Nanobody variants against a DUF3846 domain-containing protein

The surface this nanobody covers on its target, a DUF3846 domain-containing protein, is mostly one helix, acidic at its start and hydrophobic along its later turns, together with a neighboring loop. All structures and effects on binding described here come from computation, and none has been measured.

Target sequence: MKGLVFDTENRMQFKDFGEPLLDSLQKEVGGYIEVVHPKYLPEGLCMVVDDEGRLKGSAINNIASVLYGTPEHGQPIVGNAVILREGFVAGERDFVSLTEDDETGLILMLFALGISIKDESEAE

Starting nanobody, numbered sequentially along the chain: EVQLVESGGGLVQAGGSLRLFCAASGFIFSDYFMSWLRQAPGKRREWVALISNEGRTNYADSVKDRFTISRDNAKNTVSLQMNSLKPEDTAIYFCARINLDLLPAPGKFFDYWGQGTQVTVSS

Predicted starting complex, target first:
Amino acid sequence: MKGLVFDTENRMQFKDFGEPLLDSLQKEVGGYIEVVHPKYLPEGLCMVVDDEGRLKGSAINNIASVLYGTPEHGQPIVGNAVILREGFVAGERDFVSLTEDDETGLILMLFALGISIKDESEAE
Amino acid sequence: EVQLVESGGGLVQAGGSLRLFCAASGFIFSDYFMSWLRQAPGKRREWVALISNEGRTNYADSVKDRFTISRDNAKNTVSLQMNSLKPEDTAIYFCARINLDLLPAPGKFFDYWGQGTQVTVSS
């Protein structure tokens, strides 16, 4: 299951999540999952976050917060965030992998919003 | 009317270089983000490089460190310097304008593009 991870250090990483998917997502976000649909996220995509992240005092996720619309609404996203596509599997709403078009669209959107993303070589 | 006209394509041996040019007209060029895309035979059109109106750049992993996108807002041009060319770089290359208002619609970010210029890299 391919998704895009935004961490709290302004990095992004395309990542394959193993089965069981719920366990893999909970491990990534650090808690029970909540699904949100951020203002600037393309149609068909969703964001998975820790449903108790603000209660835990987790660090602000700047990238996810900009996508969510936090500067306009005041509620930040905290902790790691995972972007996945939503679809239907056997007639049920479920997560599906990002497509290549989704990956391109996400990169273009972040670039257009002026979001600074550290690449994998900038570990300082 | 918006027009984008690509030039500079041709036949080149592997390891060679080409510089592509895109002449833009019919809009306020300095207000728009621009891109180069390419389409290889039998494949989907893919983005190659992006440049903001202020000159920030981003590249597809397949061309990073080999290609350089640049713009000249005084001349209304975008260029793509392509170095260390590989046979896999063989494609029609398109200059495209990014429409920021269409960002939420996947696959519709590029509202205008030119006719393309052919780049052929022989082994």
């Amino acid at each position: 299951m391919k998704g895009l991870v935004f961490d709290t250090e302004n990095r992004m990483q395309f990542k394959d999540f193993g089965e069981p998917l719920l366990d893999s997502l909970q491990k990534e976000v650090g808690g029970y999952i909540e699904v949100v649909h951020p203002k600037y996220l393309p149609e068909g995509l969703c964001m998975v976050v820790d449903d108790e992240g603000r209660l835990k005092g987790s660090a602000i996720n700047n990238i996810a917060s900009v996508l969510y619309g936090t500067p306009e609404h005041g509620q930040p996203i905290v902790g790691n965030a995972v972007i996945l596509r939503e679809g239907f599997v056997a007639g049920e709403r479920d997560f599906v992998s990002l497509t290549e078009d989704d990956e391109t669209g996400l990169i273009l959107m972040l670039f257009a919003l002026g979001i600074s993303i550290k690449d994998e070589s900038e570990a300082e | 009317e918006v027009q984008l006209v690509e030039s500079g394509g041709g036949l080149v041996q592997a390891g060679g270089s080409l510089r592509l040019f895109c002449a833009a007209s019919g809009f306020i060029f300095s207000d728009y983000f621009m891109s180069w895309l390419r389409q290889a035979p039998g494949k989907r059109r893919e983005w190659v490089a992006l440049i903001s109106n202020e000159g920030r750049t981003n590249y597809a992993d397949s061309v990073k460190d080999r290609f350089t996108i640049s713009r000249d807002n005084a001349k209304n041009t975008v260029s793509l310097q392509m170095n260390s060319l590989k046979p896999e770089d063989t494609a029609i290359y398109f200059c495209a304008r990014i429409n920021l208002d269409l960002l939420p619609a996947p696959g519709k970010f590029f509202d205008y593009w030119g006719q393309g210029t052919q780049v052929t890299v022989s082994s």

In the starting model, binder Phe33, Leu50, Ser52, Arg56 and Asn58 gather around target Phe111, while binder Leu50, Phe109 and Phe110 cover target Leu108. CDR3 reaches the target loop at Pro42 and Glu43, and the binder's framework Arg44 pairs with target Glu100 and Asp101. Each mutant is compared with the reference, the best design so far, which is initially this one.

Changing both Phe33 and Leu103 of the binder to Trp is predicted to weaken binding greatly. In the reference, Phe33 in CDR1 lies against target Phe111 and Ala112, and Leu103 in CDR3 against target Met109. The mutant cannot be placed reliably, so crowding by the indole rings is only a guess.

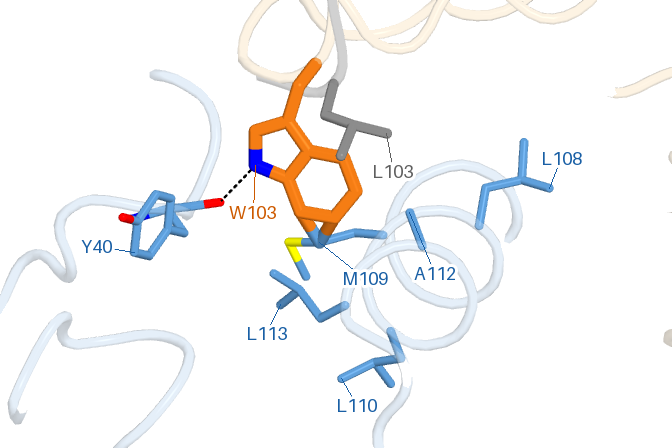
Binder Leu103 to Trp near target Tyr40, Met109 and Leu113, with the old side chain gray, the new one orange and target residues blue. These views use one predicted model apiece and draw its polar contacts as dashes; some don't hold up in repeat predictions, and the text doesn't count them.

With Ile51 to Trp and Arg56 to Tyr, both in CDR2, predicted binding is sharply reduced. Ile51 only grazes target Phe111, but Arg56 rests on that residue and hydrogen bonds to its backbone. No dependable complex emerges; tyrosine may be unable to reproduce the bond, or tryptophan may distort CDR2.

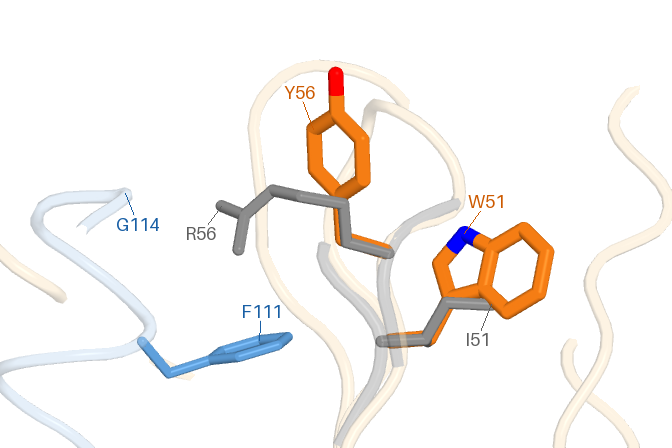
Binder Arg56 to Tyr and Ile51 to Trp, overlaid on the reference pose beside target Phe111 and Gly114.

Binder Ser52 to Asn with Phe109 to Tyr is computed to be unfavorable. The small serine sits against target Phe111, and the phenylalanine covers target Gly105 and Leu108. Both replacements add polar bulk where space may be tight, though their own contacts are uncertain.

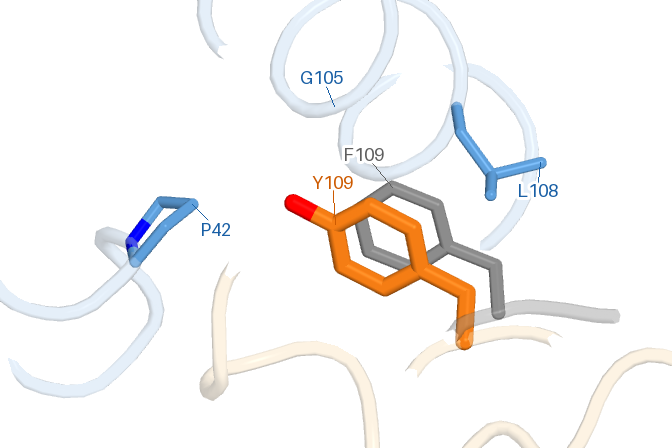
Binder Phe109 to Tyr, with target Pro42, Gly105 and Leu108.

Predicted binding falls steeply for binder Arg56 to Lys with Phe109 to Ser. Lysine keeps the charge but lacks the flat guanidinium group that may suit target Phe111, and serine offers little to cover target Leu108. Without a trustworthy pose, either loss could be responsible.

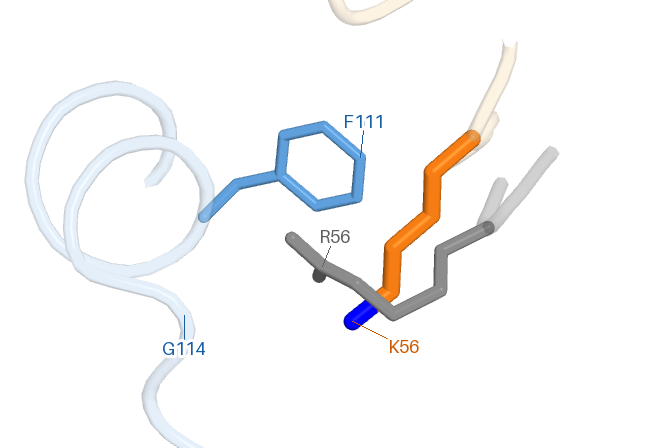
Binder Arg56 to Lys beside target Phe111 and Gly114.

Combining Phe33 to Arg with Leu100 to Val in the binder is computed to be very unfavorable. Leu100 hardly reaches target Ala112, whereas Phe33 lies on both it and target Phe111. A charge on this hydrophobic patch is the likelier culprit, but the mutant has no settled position to confirm that.

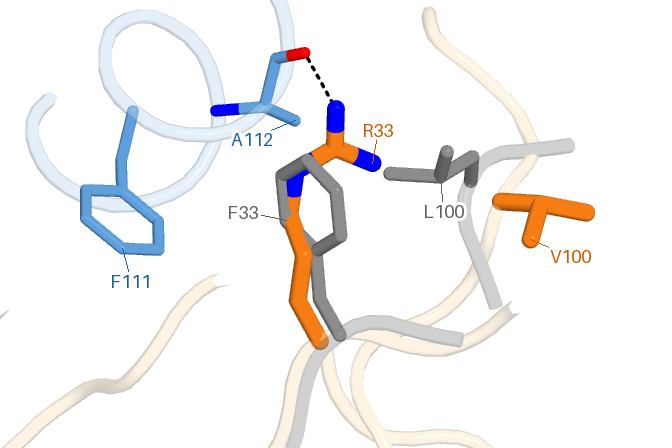
Binder Phe33 to Arg and Leu100 to Val, with target Phe111 and Ala112.

In CDR3, Ala105 to Asp and Phe109 to Pro are predicted to weaken binding severely. Ala105 has no steady partner, while Phe109 contacts target Gly105 and Leu108. The new arrangement is unresolved, but proline could bend the loop, and aspartate adds negative charge against an acidic target.

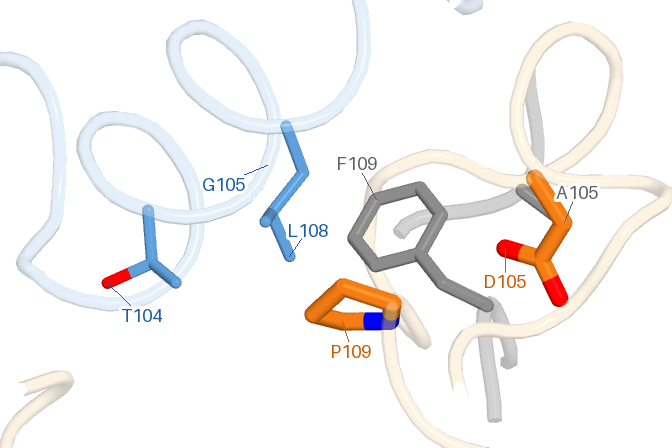
Binder Phe109 to Pro and Ala105 to Asp, with target Thr104, Gly105 and Leu108.

Also in CDR3, Pro104 to Lys and Phe109 to Glu are predicted to strengthen binding greatly, and this mutant becomes the reference. The local contacts do not explain it well. Lys104 only brushes target Glu43, losing the proline's backbone hydrogen bond, and Glu109 keeps the packing on target Gly105 and Leu108 while approaching the like charge of target Asp101. Elsewhere, binder Leu102 settles onto target Leu108 and Met109, and binder Arg44 onto target Glu100. CDR3 may be seated better overall, though neither mutation can take the credit alone.

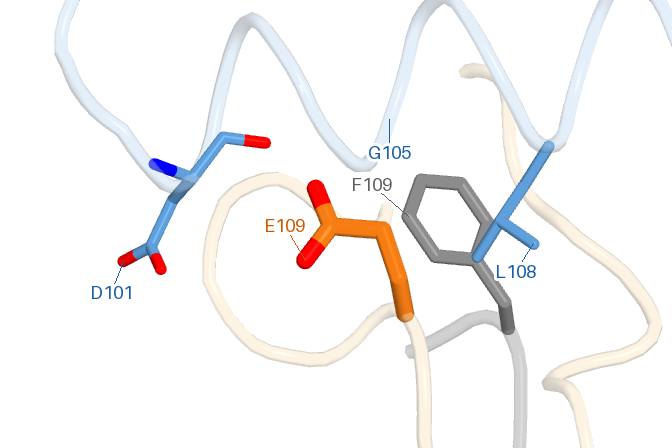
Binder Phe109 to Glu among target Asp101, Gly105 and Leu108.

On this background, binder Ser52 to Asn with Leu102 to Phe leaves predicted binding much reduced. Ser52 meets target Phe111, and Leu102 meets target Leu108 and Met109. Larger side chains may not fit there, although no reliable model shows where they go.

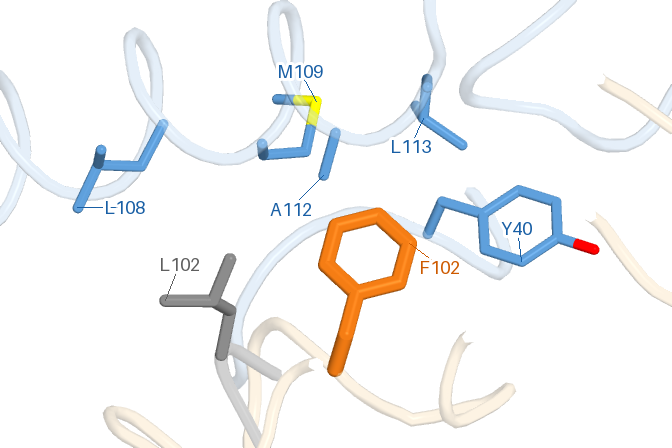
Binder Leu102 to Phe near target Leu108, Met109 and Ala112.

Mutating binder Phe33 to Pro and Arg56 to Lys is computed to be highly unfavorable. This removes both the ring lying on target Phe111 and Ala112 and the arginine that bonds to the Phe111 backbone. The complex becomes ill defined, plausibly because the enclosure of that target residue is disrupted.

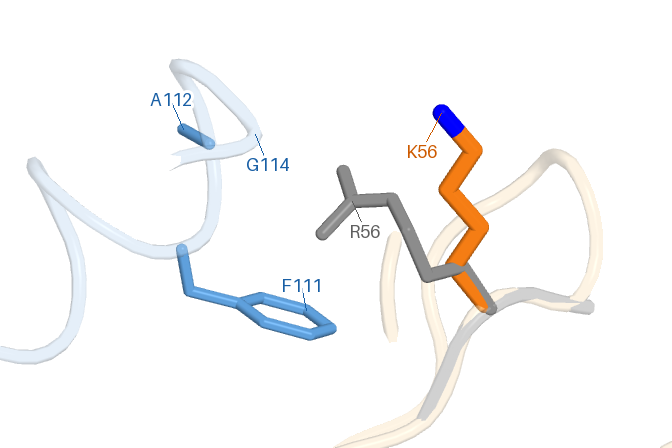
Binder Arg56 to Lys, superposed on the reference pose with target Phe111, Ala112 and Gly114.

For binder Leu50 to Phe with Leu103 to Arg, predicted binding is essentially unchanged, and the reference stays. Phe50 covers target Leu108 and Phe111 as leucine does. Arg103 retains the backbone hydrogen bond that Leu103 now makes with target Glu43, but gives up packing on target Tyr40, Leu41 and Met109. Binder Arg56 regains packing on target Phe111, so gains and losses may cancel.

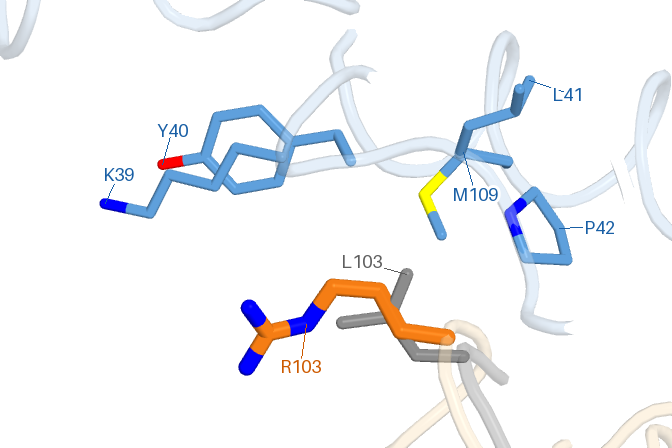
Binder Leu103 to Arg, with target Tyr40, Leu41, Pro42 and Met109.

Turning both Leu102 and Leu103 of the binder to Ile is predicted to weaken binding substantially. Ile102 still touches target Leu108 and Met109, but Ile103 keeps only target Tyr40, losing Leu41, Met109 and the backbone bond to Glu43. Branching close to the main chain may hinder this CDR3 conformation, and renewed packing of binder Arg56 on target Phe111 does not compensate.

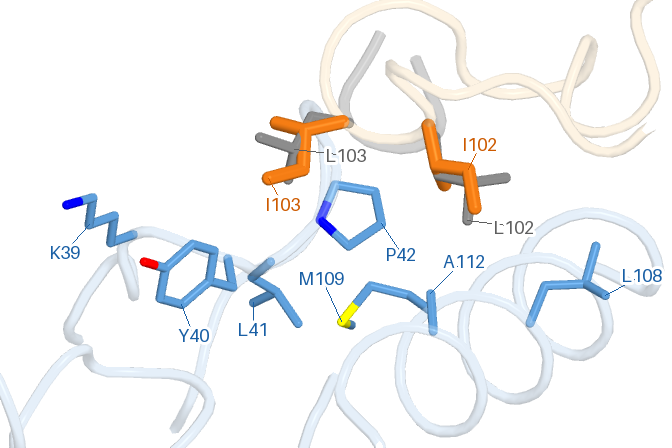
Binder Leu102 to Ile and Leu103 to Ile, with target Tyr40, Leu41, Leu108 and Met109.

Binder Leu103 to Trp with Lys104 to Ser reduces predicted binding. Trp103 keeps the leucine's contacts, adds target Pro42 and Leu113, and hydrogen bonds to the backbone of target Tyr40. Ser104, like the lysine, only skims target Glu43. These contacts do not account for the loss, although removing a positive charge near an acidic surface might contribute.

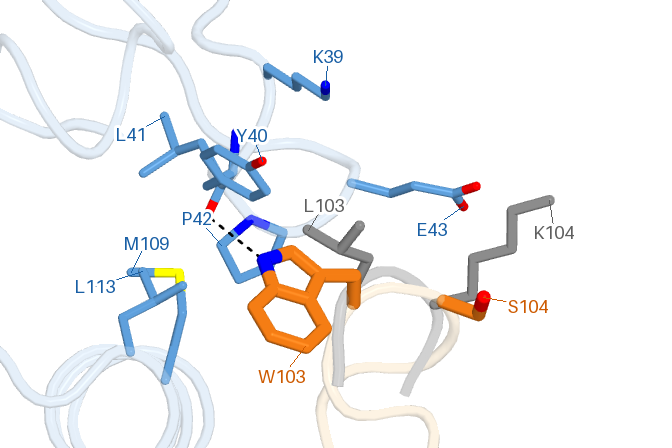
Binder Leu103 to Trp and Lys104 to Ser, with target Tyr40, Pro42, Glu43 and Leu113.

Binder Phe33 to Tyr with Lys104 to Tyr improves predicted binding, and both mutations are carried forward. Tyr33 preserves the aromatic contact with target Phe111 and Ala112. Tyr104 does more than the loosely engaged lysine, lying on target Tyr40 and Met109 and forming a backbone hydrogen bond with target Glu43. Its neighbors adjust: binder Pro106 gains target Pro42 and Asp101, binder Leu103 trades target Tyr40 for Leu108, and binder Leu102 leaves target Leu108 and Met109. The benefit may lie in this rearrangement, but the two mutations are not separated.

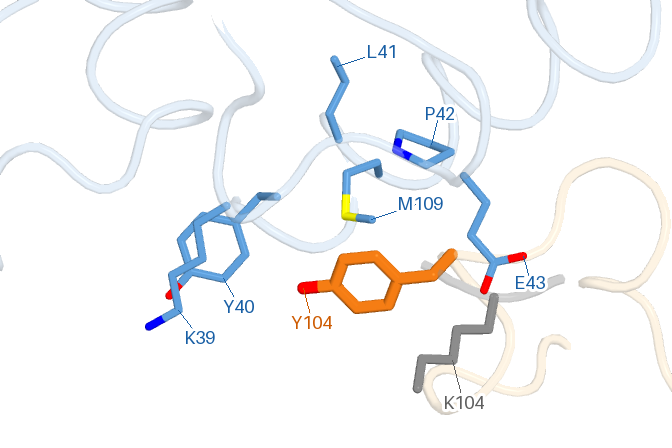
Binder Lys104 to Tyr beside target Tyr40, Glu43 and Met109.

The pairing of binder Ser52 to Asn with Glu109 to Asp is computed to be strongly unfavorable. No clear binding mode remains. Aspartate may be too short to cover target Leu108 as glutamate does, but Asn52, replacing the serine against target Phe111, is also suspect because every mutant carrying it has lost ground.

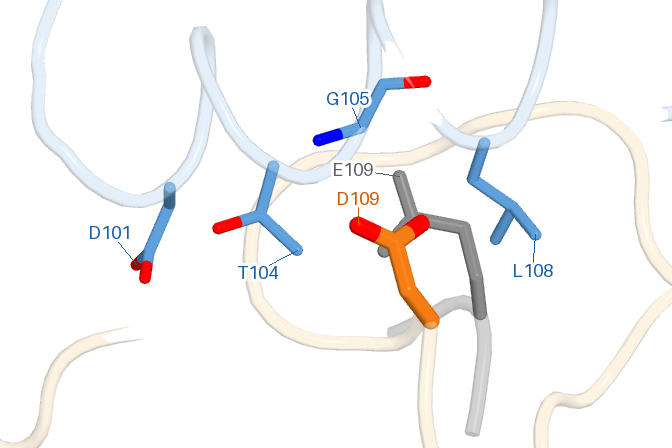
Binder Glu109 to Asp, with target Asp101, Thr104, Gly105 and Leu108.

Changing binder Tyr104 to Lys and Ala105 to Lys is computed to be favorable, giving a new reference. Lys104 loses the tyrosine's packing on target Tyr40 and Met109, but keeps the backbone bond with target Glu43 and adds a hydrogen bond to the backbone of target Lys39. Lys105 forms a salt bridge with target Glu43, where alanine has no lasting contact. These polar interactions probably outweigh the lost ring.

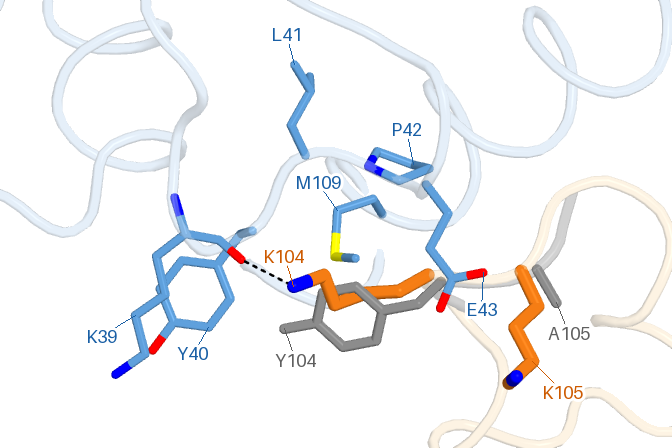
Binder Tyr104 to Lys and Ala105 to Lys, with target Lys39, Tyr40, Glu43 and Met109.

This mutant is the best of the series, with a confidently modelled interface and predicted binding far better than at the start. Its net mutations are Phe33 to Tyr, Pro104 to Lys, Ala105 to Lys and Phe109 to Glu.

Final nanobody: EVQLVESGGGLVQAGGSLRLFCAASGFIFSDYYMSWLRQAPGKRREWVALISNEGRTNYADSVKDRFTISRDNAKNTVSLQMNSLKPEDTAIYFCARINLDLLKKPGKEFDYWGQGTQVTVSS

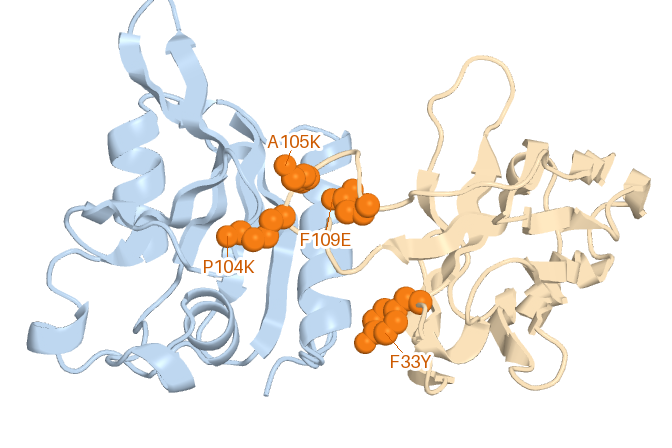
The whole final complex, with the target pale blue, the binder pale orange and side chains that differ from the start as orange spheres.

Against this target, the predictions favor a binder that encloses the helix residues Phe111 and Leu108. Around target Phe111, that means Phe or Tyr at binder position 33, a hydrophobic residue at 50, a small Ser at 52 and Arg at 56. Target Leu108 is covered by binder Leu103, Phe110 and a residue at 109 with enough reach, which need not be aromatic, since Glu serves. Binder Arg44, Trp47, Asn58 and Pro106 also carry the interface, though they, like Phe110, are never varied. At the target loop, the predictions favor a backbone hydrogen bond to Glu43, with lysines at binder positions 104 and 105.

They disfavor mutants with Trp, Arg or Pro at binder position 33, Asn at 52, Lys or Tyr at 56, Phe or Ile at 102, Ile or Trp at 103, and Tyr, Ser, Pro or Asp at 109. Because the mutations come in pairs, each of these is a reason for caution rather than a verdict on one residue.